Minibinder design against a bacterial family 2 glycosyltransferase

This site asks a binder to satisfy the backbone hydrogen-bonding groups of exposed strands while covering hydrophobic side chains that lie among charged ones. The target is a bacterial glycosyltransferase family 2 protein, possibly a single domain of it, and the binder has 69 residues. All structures and binding changes here are computed, with no measurement to confirm them.

Target sequence: MEDLVSIVVPVYNVEKYLKKSIESILNQTYDNLEVLLVDDGSTDSSGEICDSFIKVDSRIRVFHKENGGLSDARNFGIEHMKGQYVSFIDGDDYISKDYVWKLYHSLKNNNSEVSICSFFIG

Starting binder: QRRRAFEFLIKLEGDKRERFRKIVERLIKAQRGRLKISNVNGDMTPEEARREVERLLKELAKDAIKELQ

Each variant is compared with the parent sequence, the best design up to that point. Edited positions always belong to the binder.

Variant 1. K36→R changes a loop lysine that hydrogen-bonds to the backbones of target N110, E113 and V114. The edit appears inconsequential for predicted binding and is not kept. Arginine trades the N110 bond for one to target N111 but retains the main-chain pairing, which probably matters more.

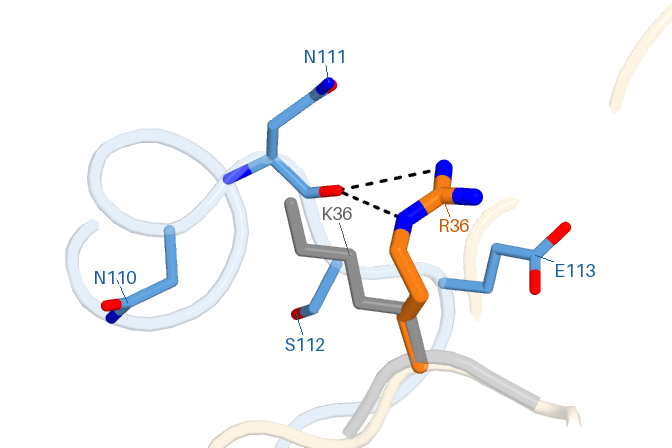
K36→R beside target N110–E113, with the old side chain in gray, the new one in orange and target residues in blue. Throughout, dashed lines are the polar contacts of just the one model drawn; some don't hold up in repeat predictions, and the text doesn't count them.

Variant 2. F6→L, K11→M and K36→E alter first-strand residues lying against target I116 and S118 (F6) and Y85, L107 and E113 (K11), plus the loop lysine. Predicted binding deteriorates, and the parent stays. No reliable pose emerges. Removing positive charge near target E113 may hurt, but the edits cannot be separated.

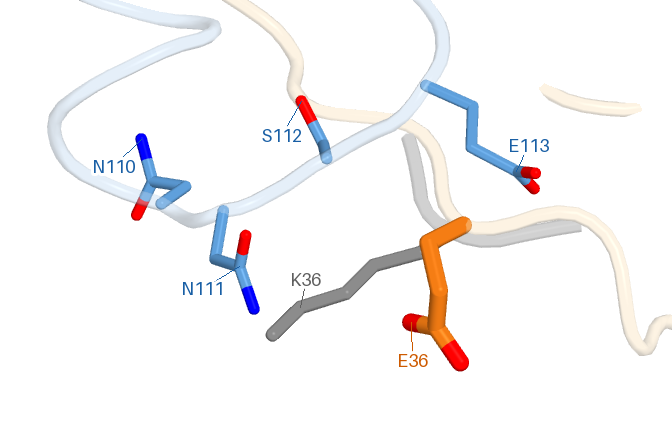
K36→E with target N110–E113.

Variant 3. L35→V, K36→G and N41→R change loop residues: the first two contact target E113 and V114, and N41 bonds to the target S118 backbone. Modelled binding holds, so the parent is unchanged. V35 touches only E113, while R41 rests against target C117 and S118. Glycine preserves the main-chain pairing, suggesting that the side chain at 36 is dispensable.

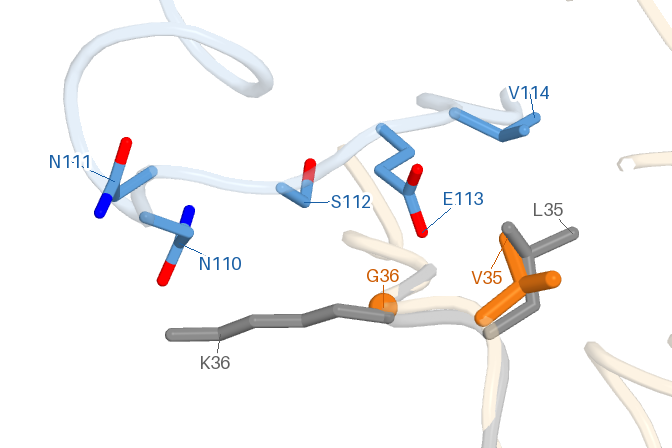
K36→G and L35→V with target N110–V114.

Variant 4. L9→E replaces a first-strand leucine nestled among target Y85, V86, S87, L103, Y104 and L107. The edit appears detrimental to predicted binding and is dropped. The complex cannot be modelled with confidence, probably because burying a carboxylate in this largely hydrophobic pocket is costly.

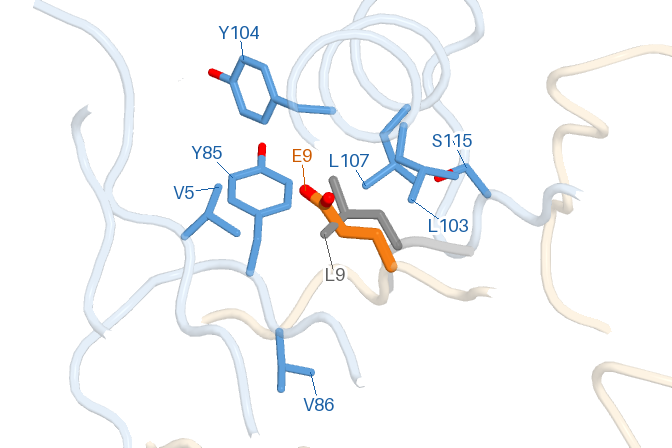
L9→E among target Y85, V86, L103, Y104 and L107.

Variant 5. I37→Y, N41→Q and D43→I change a second-strand residue grazing target S112, V114 and I116, and two loop residues hydrogen-bonded to target S118. Predicted binding deteriorates sharply, and the set is discarded. The pose is uncertain, so crowding by tyrosine and lost polar bonds remain only candidate causes.

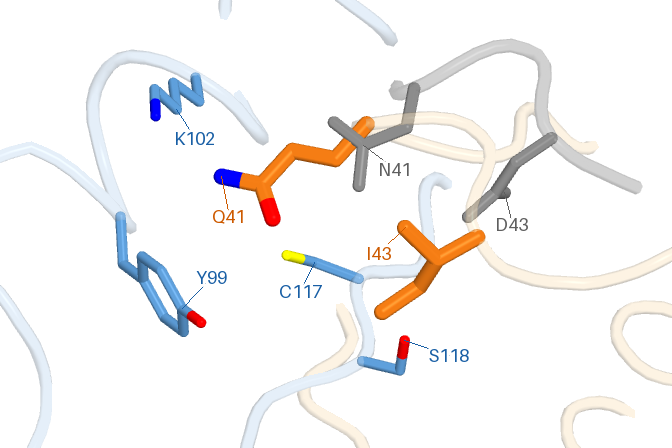
N41→Q and D43→I near target Y99, K102, C117 and S118.

Variant 6. L9→V, K36→Q and S38→N alter the pocket leucine, the loop lysine and a second-strand serine bonded to target S106 and S112. Computed binding worsens, and the parent stands. No dependable pose is available. Valine may underfill the pocket, or asparagine may not fit the serine's place.

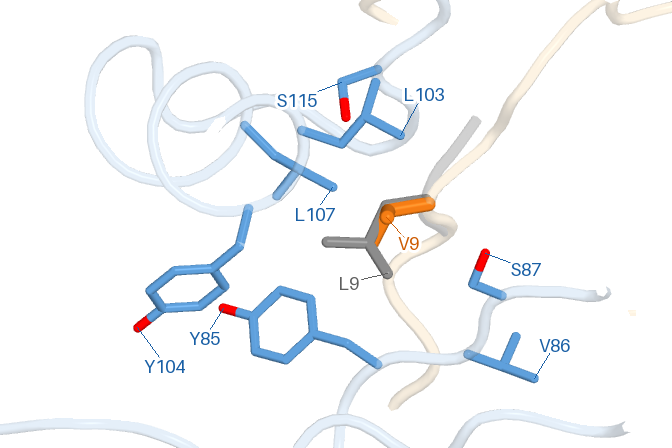
L9→V among target Y85, V86, S87, L103, Y104 and L107.

Variant 7. F20→M replaces a first-helix phenylalanine resting on target I78. The edit appears strongly beneficial to predicted binding, and this becomes the parent sequence. Methionine touches both I78 and E79 of the target, while binder R19 gains contact with I78, including a bond to its backbone. A slimmer, flexible side chain may let the helices settle together.

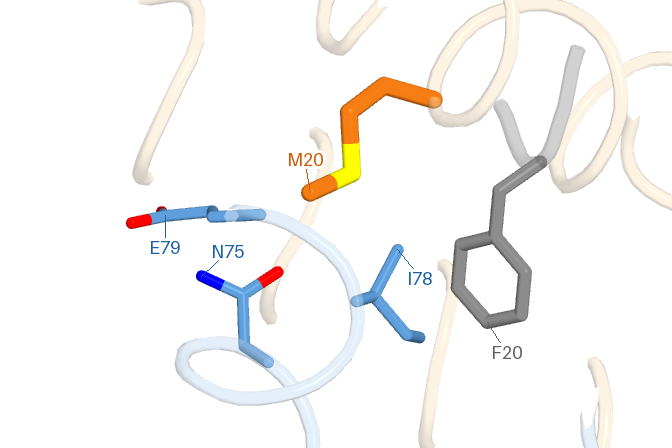
F20→M near target N75, I78 and E79, with the old binder laid onto the new pose.

Variant 8. E7→L, L9→Y and V40→L change a strand glutamate bonded to target Y99, the pocket leucine, and a loop valine against target K102, L103, I116 and C117. Predicted binding deteriorates greatly, and none is kept. L7 gains target I89 and L103. Y9 reaches target V5 and S87 but loses Y85, V86 and L107, and L40 loses side-chain contact with I116. Oversized residues at 9 or 40 are plausible causes.

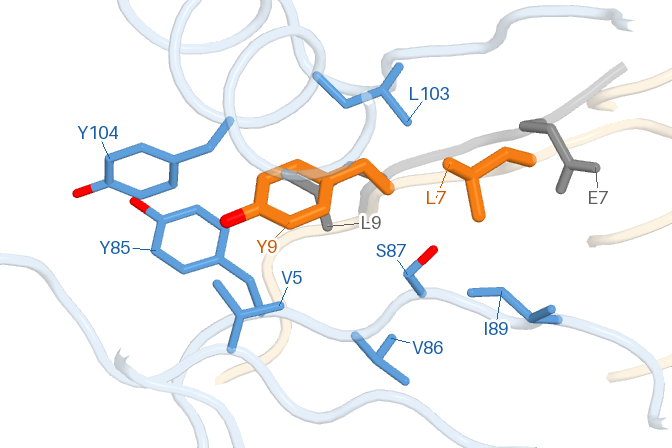
L9→Y and E7→L near target V5, Y85, I89, L103 and Y104.

Variant 9. A5→K, K36→R and N41→G alter a strand alanine against target F119 and I121, the loop lysine, and an asparagine now only brushing target C117 and S118. Modelled binding holds, and the parent remains. K5 forms salt bridges with target D90 and D93, R36 behaves as before, and G41 makes no lasting contact. Solvent exposure may limit what the bridges are worth.

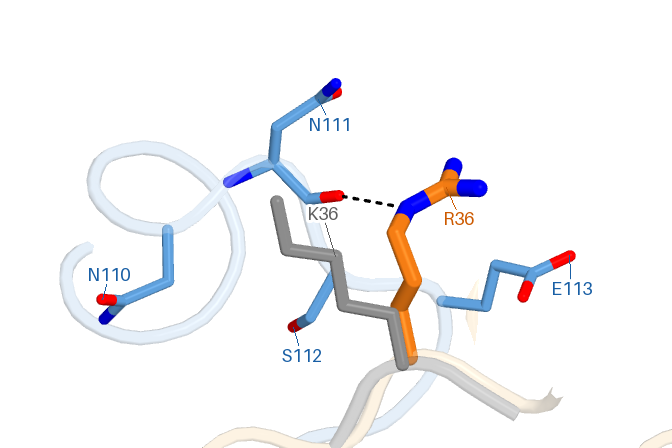
K36→R with target N110–E113.

Variant 10. M44→Q replaces a loop methionine lying over target I116 and S118. The edit appears detrimental to predicted binding and is set aside. Glutamine bonds to S118 but leaves I116, suggesting that the hydrogen bond does not repay the lost hydrophobic cover.

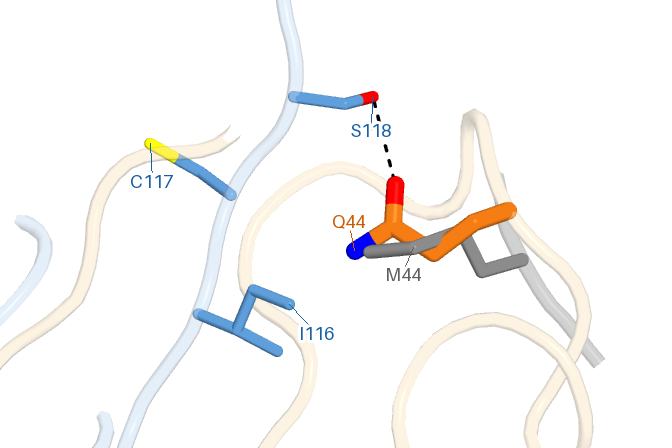
M44→Q with target I116, C117 and S118.

Variant 11. E52→D shortens a second-helix glutamate that only skims target I116. Predicted binding deteriorates, and E52 stays. Aspartate's contact is equally faint, so the interface offers no explanation, although its lower helix propensity could contribute.

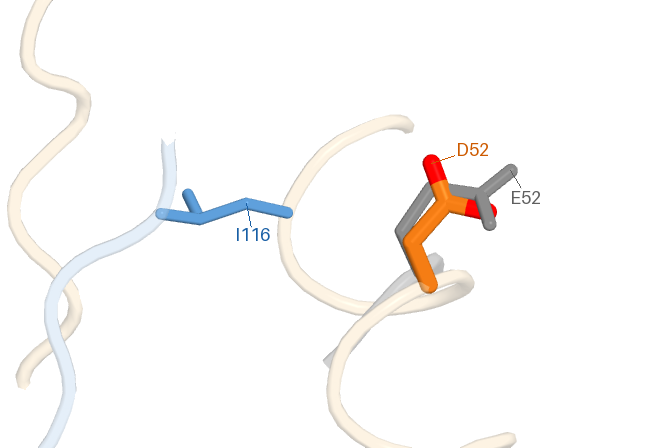
E52→D near target I116.

Variant 12. R3→S, I23→L and E59→S change a strand residue paired with the target I121 backbone and two helix residues, one against target I78 and one grazing target S71. Computed binding holds, and the edits are not adopted. S3 keeps the pairing, which needs no particular side chain, while L23 and S59 touch the target only lightly.

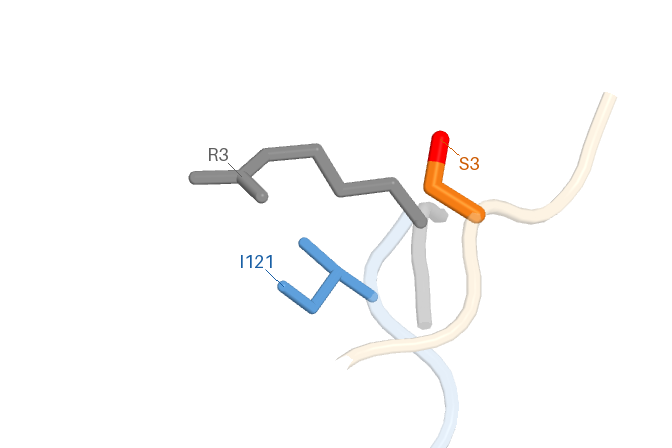
R3→S beside target I121.

Variant 13. K36→R is tested alone on the M20 parent, where the lysine still bonds to the target N110 backbone. It appears inconsequential for predicted binding and is not retained. The bond again moves to target N111, apparently an even exchange.

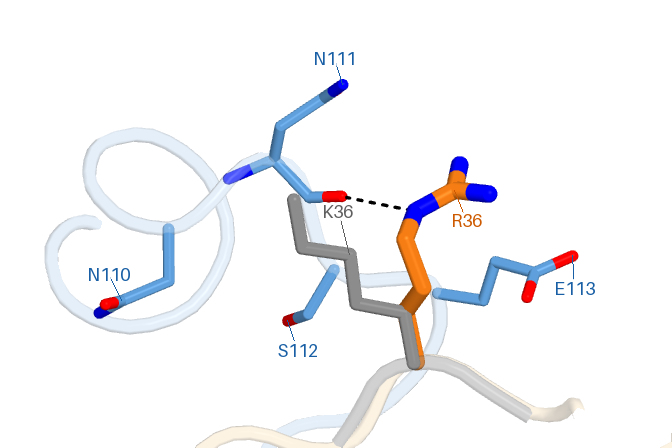
K36→R with target N110–E113.

Variant 14. L9→I, I37→W and V40→L alter the pocket leucine, the isoleucine grazing target V114, and the valine beside target L103 and I116. Predicted binding deteriorates steeply, leaving the parent in place. The model finds no trustworthy pose. All three edits stay hydrophobic, which suggests a problem of shape or bulk.

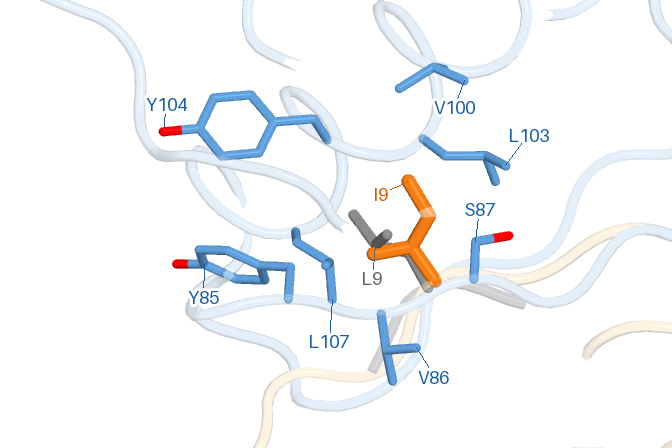
L9→I among target Y85, V86, V100, L103, Y104 and L107.

Variant 15. R17→E, K36→R and N39→Q change a first-helix arginine now without stable target contact, the loop lysine beside target N110–V114, and a second-strand asparagine brushing target S106 and I116. Modelled binding improves, and all three enter the parent sequence. R36 now forms a salt bridge with target E113, while E17 and Q39 add no direct contacts. Since K36→R alone was neutral, the gain probably involves the other edits, but none can be credited individually.

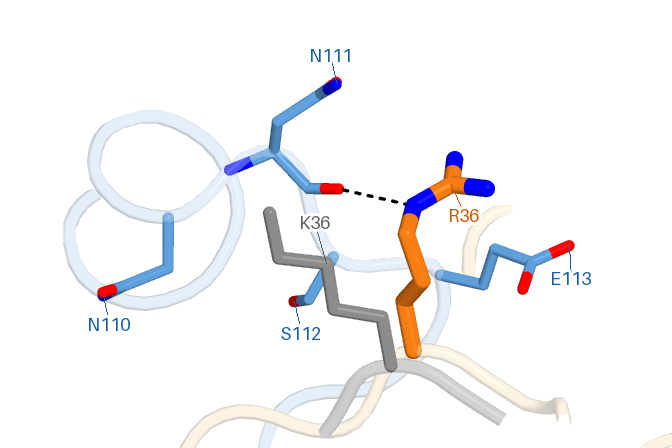
K36→R with target N110–E113.

Variant 16. K29→P replaces a first-helix lysine salt-bridged to target E113. The edit appears detrimental to predicted binding and is rejected. Proline loses that contact and may also distort the helix, so charge and backbone effects are confounded.

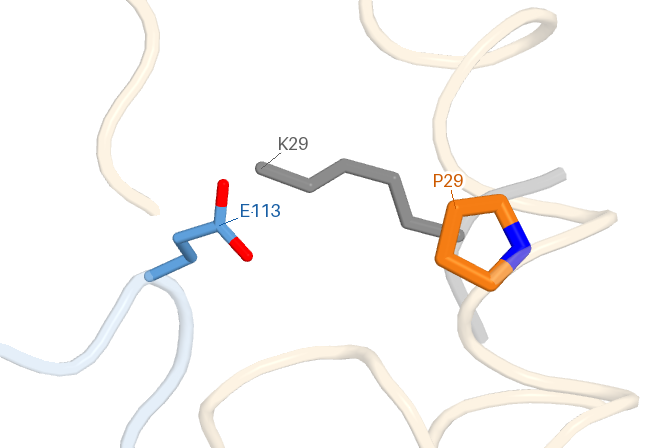
K29→P near target E113.

Variant 17. I37→F, V53→L and L60→V change the second-strand isoleucine and two second-helix residues, V53 against target V114 and L60 against target R74, I78 and F88. Predicted binding deteriorates markedly, and the parent is kept. F37 meets V114 and L53 adds target I116, but V60 retains only F88. Lost cover at 60 or crowding at 37 could be responsible.

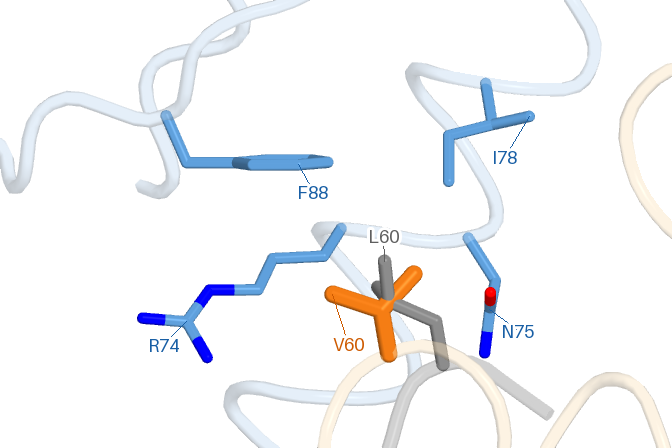
L60→V with target R74, N75, I78 and F88.

Variant 18. A5→K, E7→I and K16→P alter strand residues against target F119 and I121 (A5) and Y99 and F119 (E7), and a first-helix lysine touching target E79. Computed binding holds, so the parent stays. K5 bridges to target D90 and D93, I7 reaches target I89, I95 and L103, and P16 still touches E79. Binder L9 and I10 lose side-chain contact with target V86, perhaps offsetting those gains.

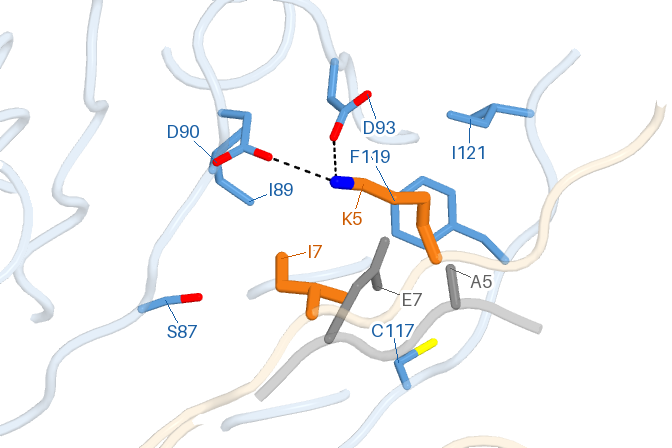
E7→I and A5→K near target I89, D90, D93, F119 and I121.

The best design is variant 15, which carries R17→E, F20→M, K36→R and N39→Q and is predicted to bind far better than the start, with a confidently modelled interface.

Final binder: QRRRAFEFLIKLEGDKEERMRKIVERLIKAQRGRLRISQVNGDMTPEEARREVERLLKELAKDAIKELQ

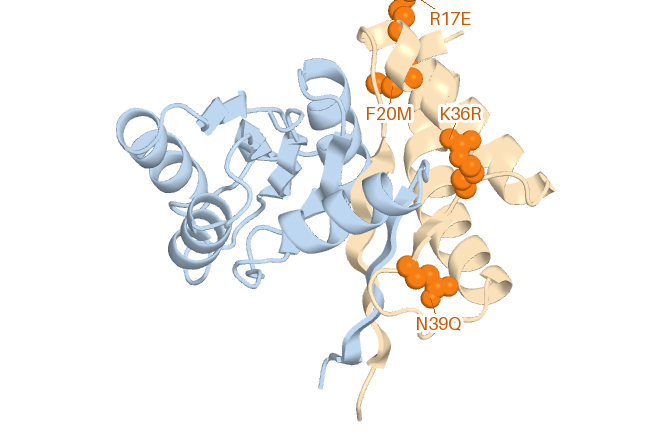
The final complex, with the target pale blue, the binder pale orange and side chains that differ from the start as orange spheres.

The predictions favor a binder whose first strand pairs with the target backbone along E113–I121 and at V86, while binder positions 36–40 bond to E113–I116. They favor leucine at binder position 9, in the pocket lined by target Y85, L103, Y104 and L107. Glutamate there fares worse, as does every combination containing valine, isoleucine or tyrosine. Elsewhere on the binder, the preferences are methionine at 20 beside target I78 and E79, methionine at 44 over target I116, lysine rather than proline at 29 near target E113, and glutamate over aspartate at 52.

Combined edits argue more tentatively for keeping binder S38 and L60, and for avoiding aromatics at 37 and leucine at 40. Binder positions 3, 5, 36 and 41 look tolerant of the side chains in the neutral variants, and added salt bridges to target D90 and D93 bring no evident predicted gain.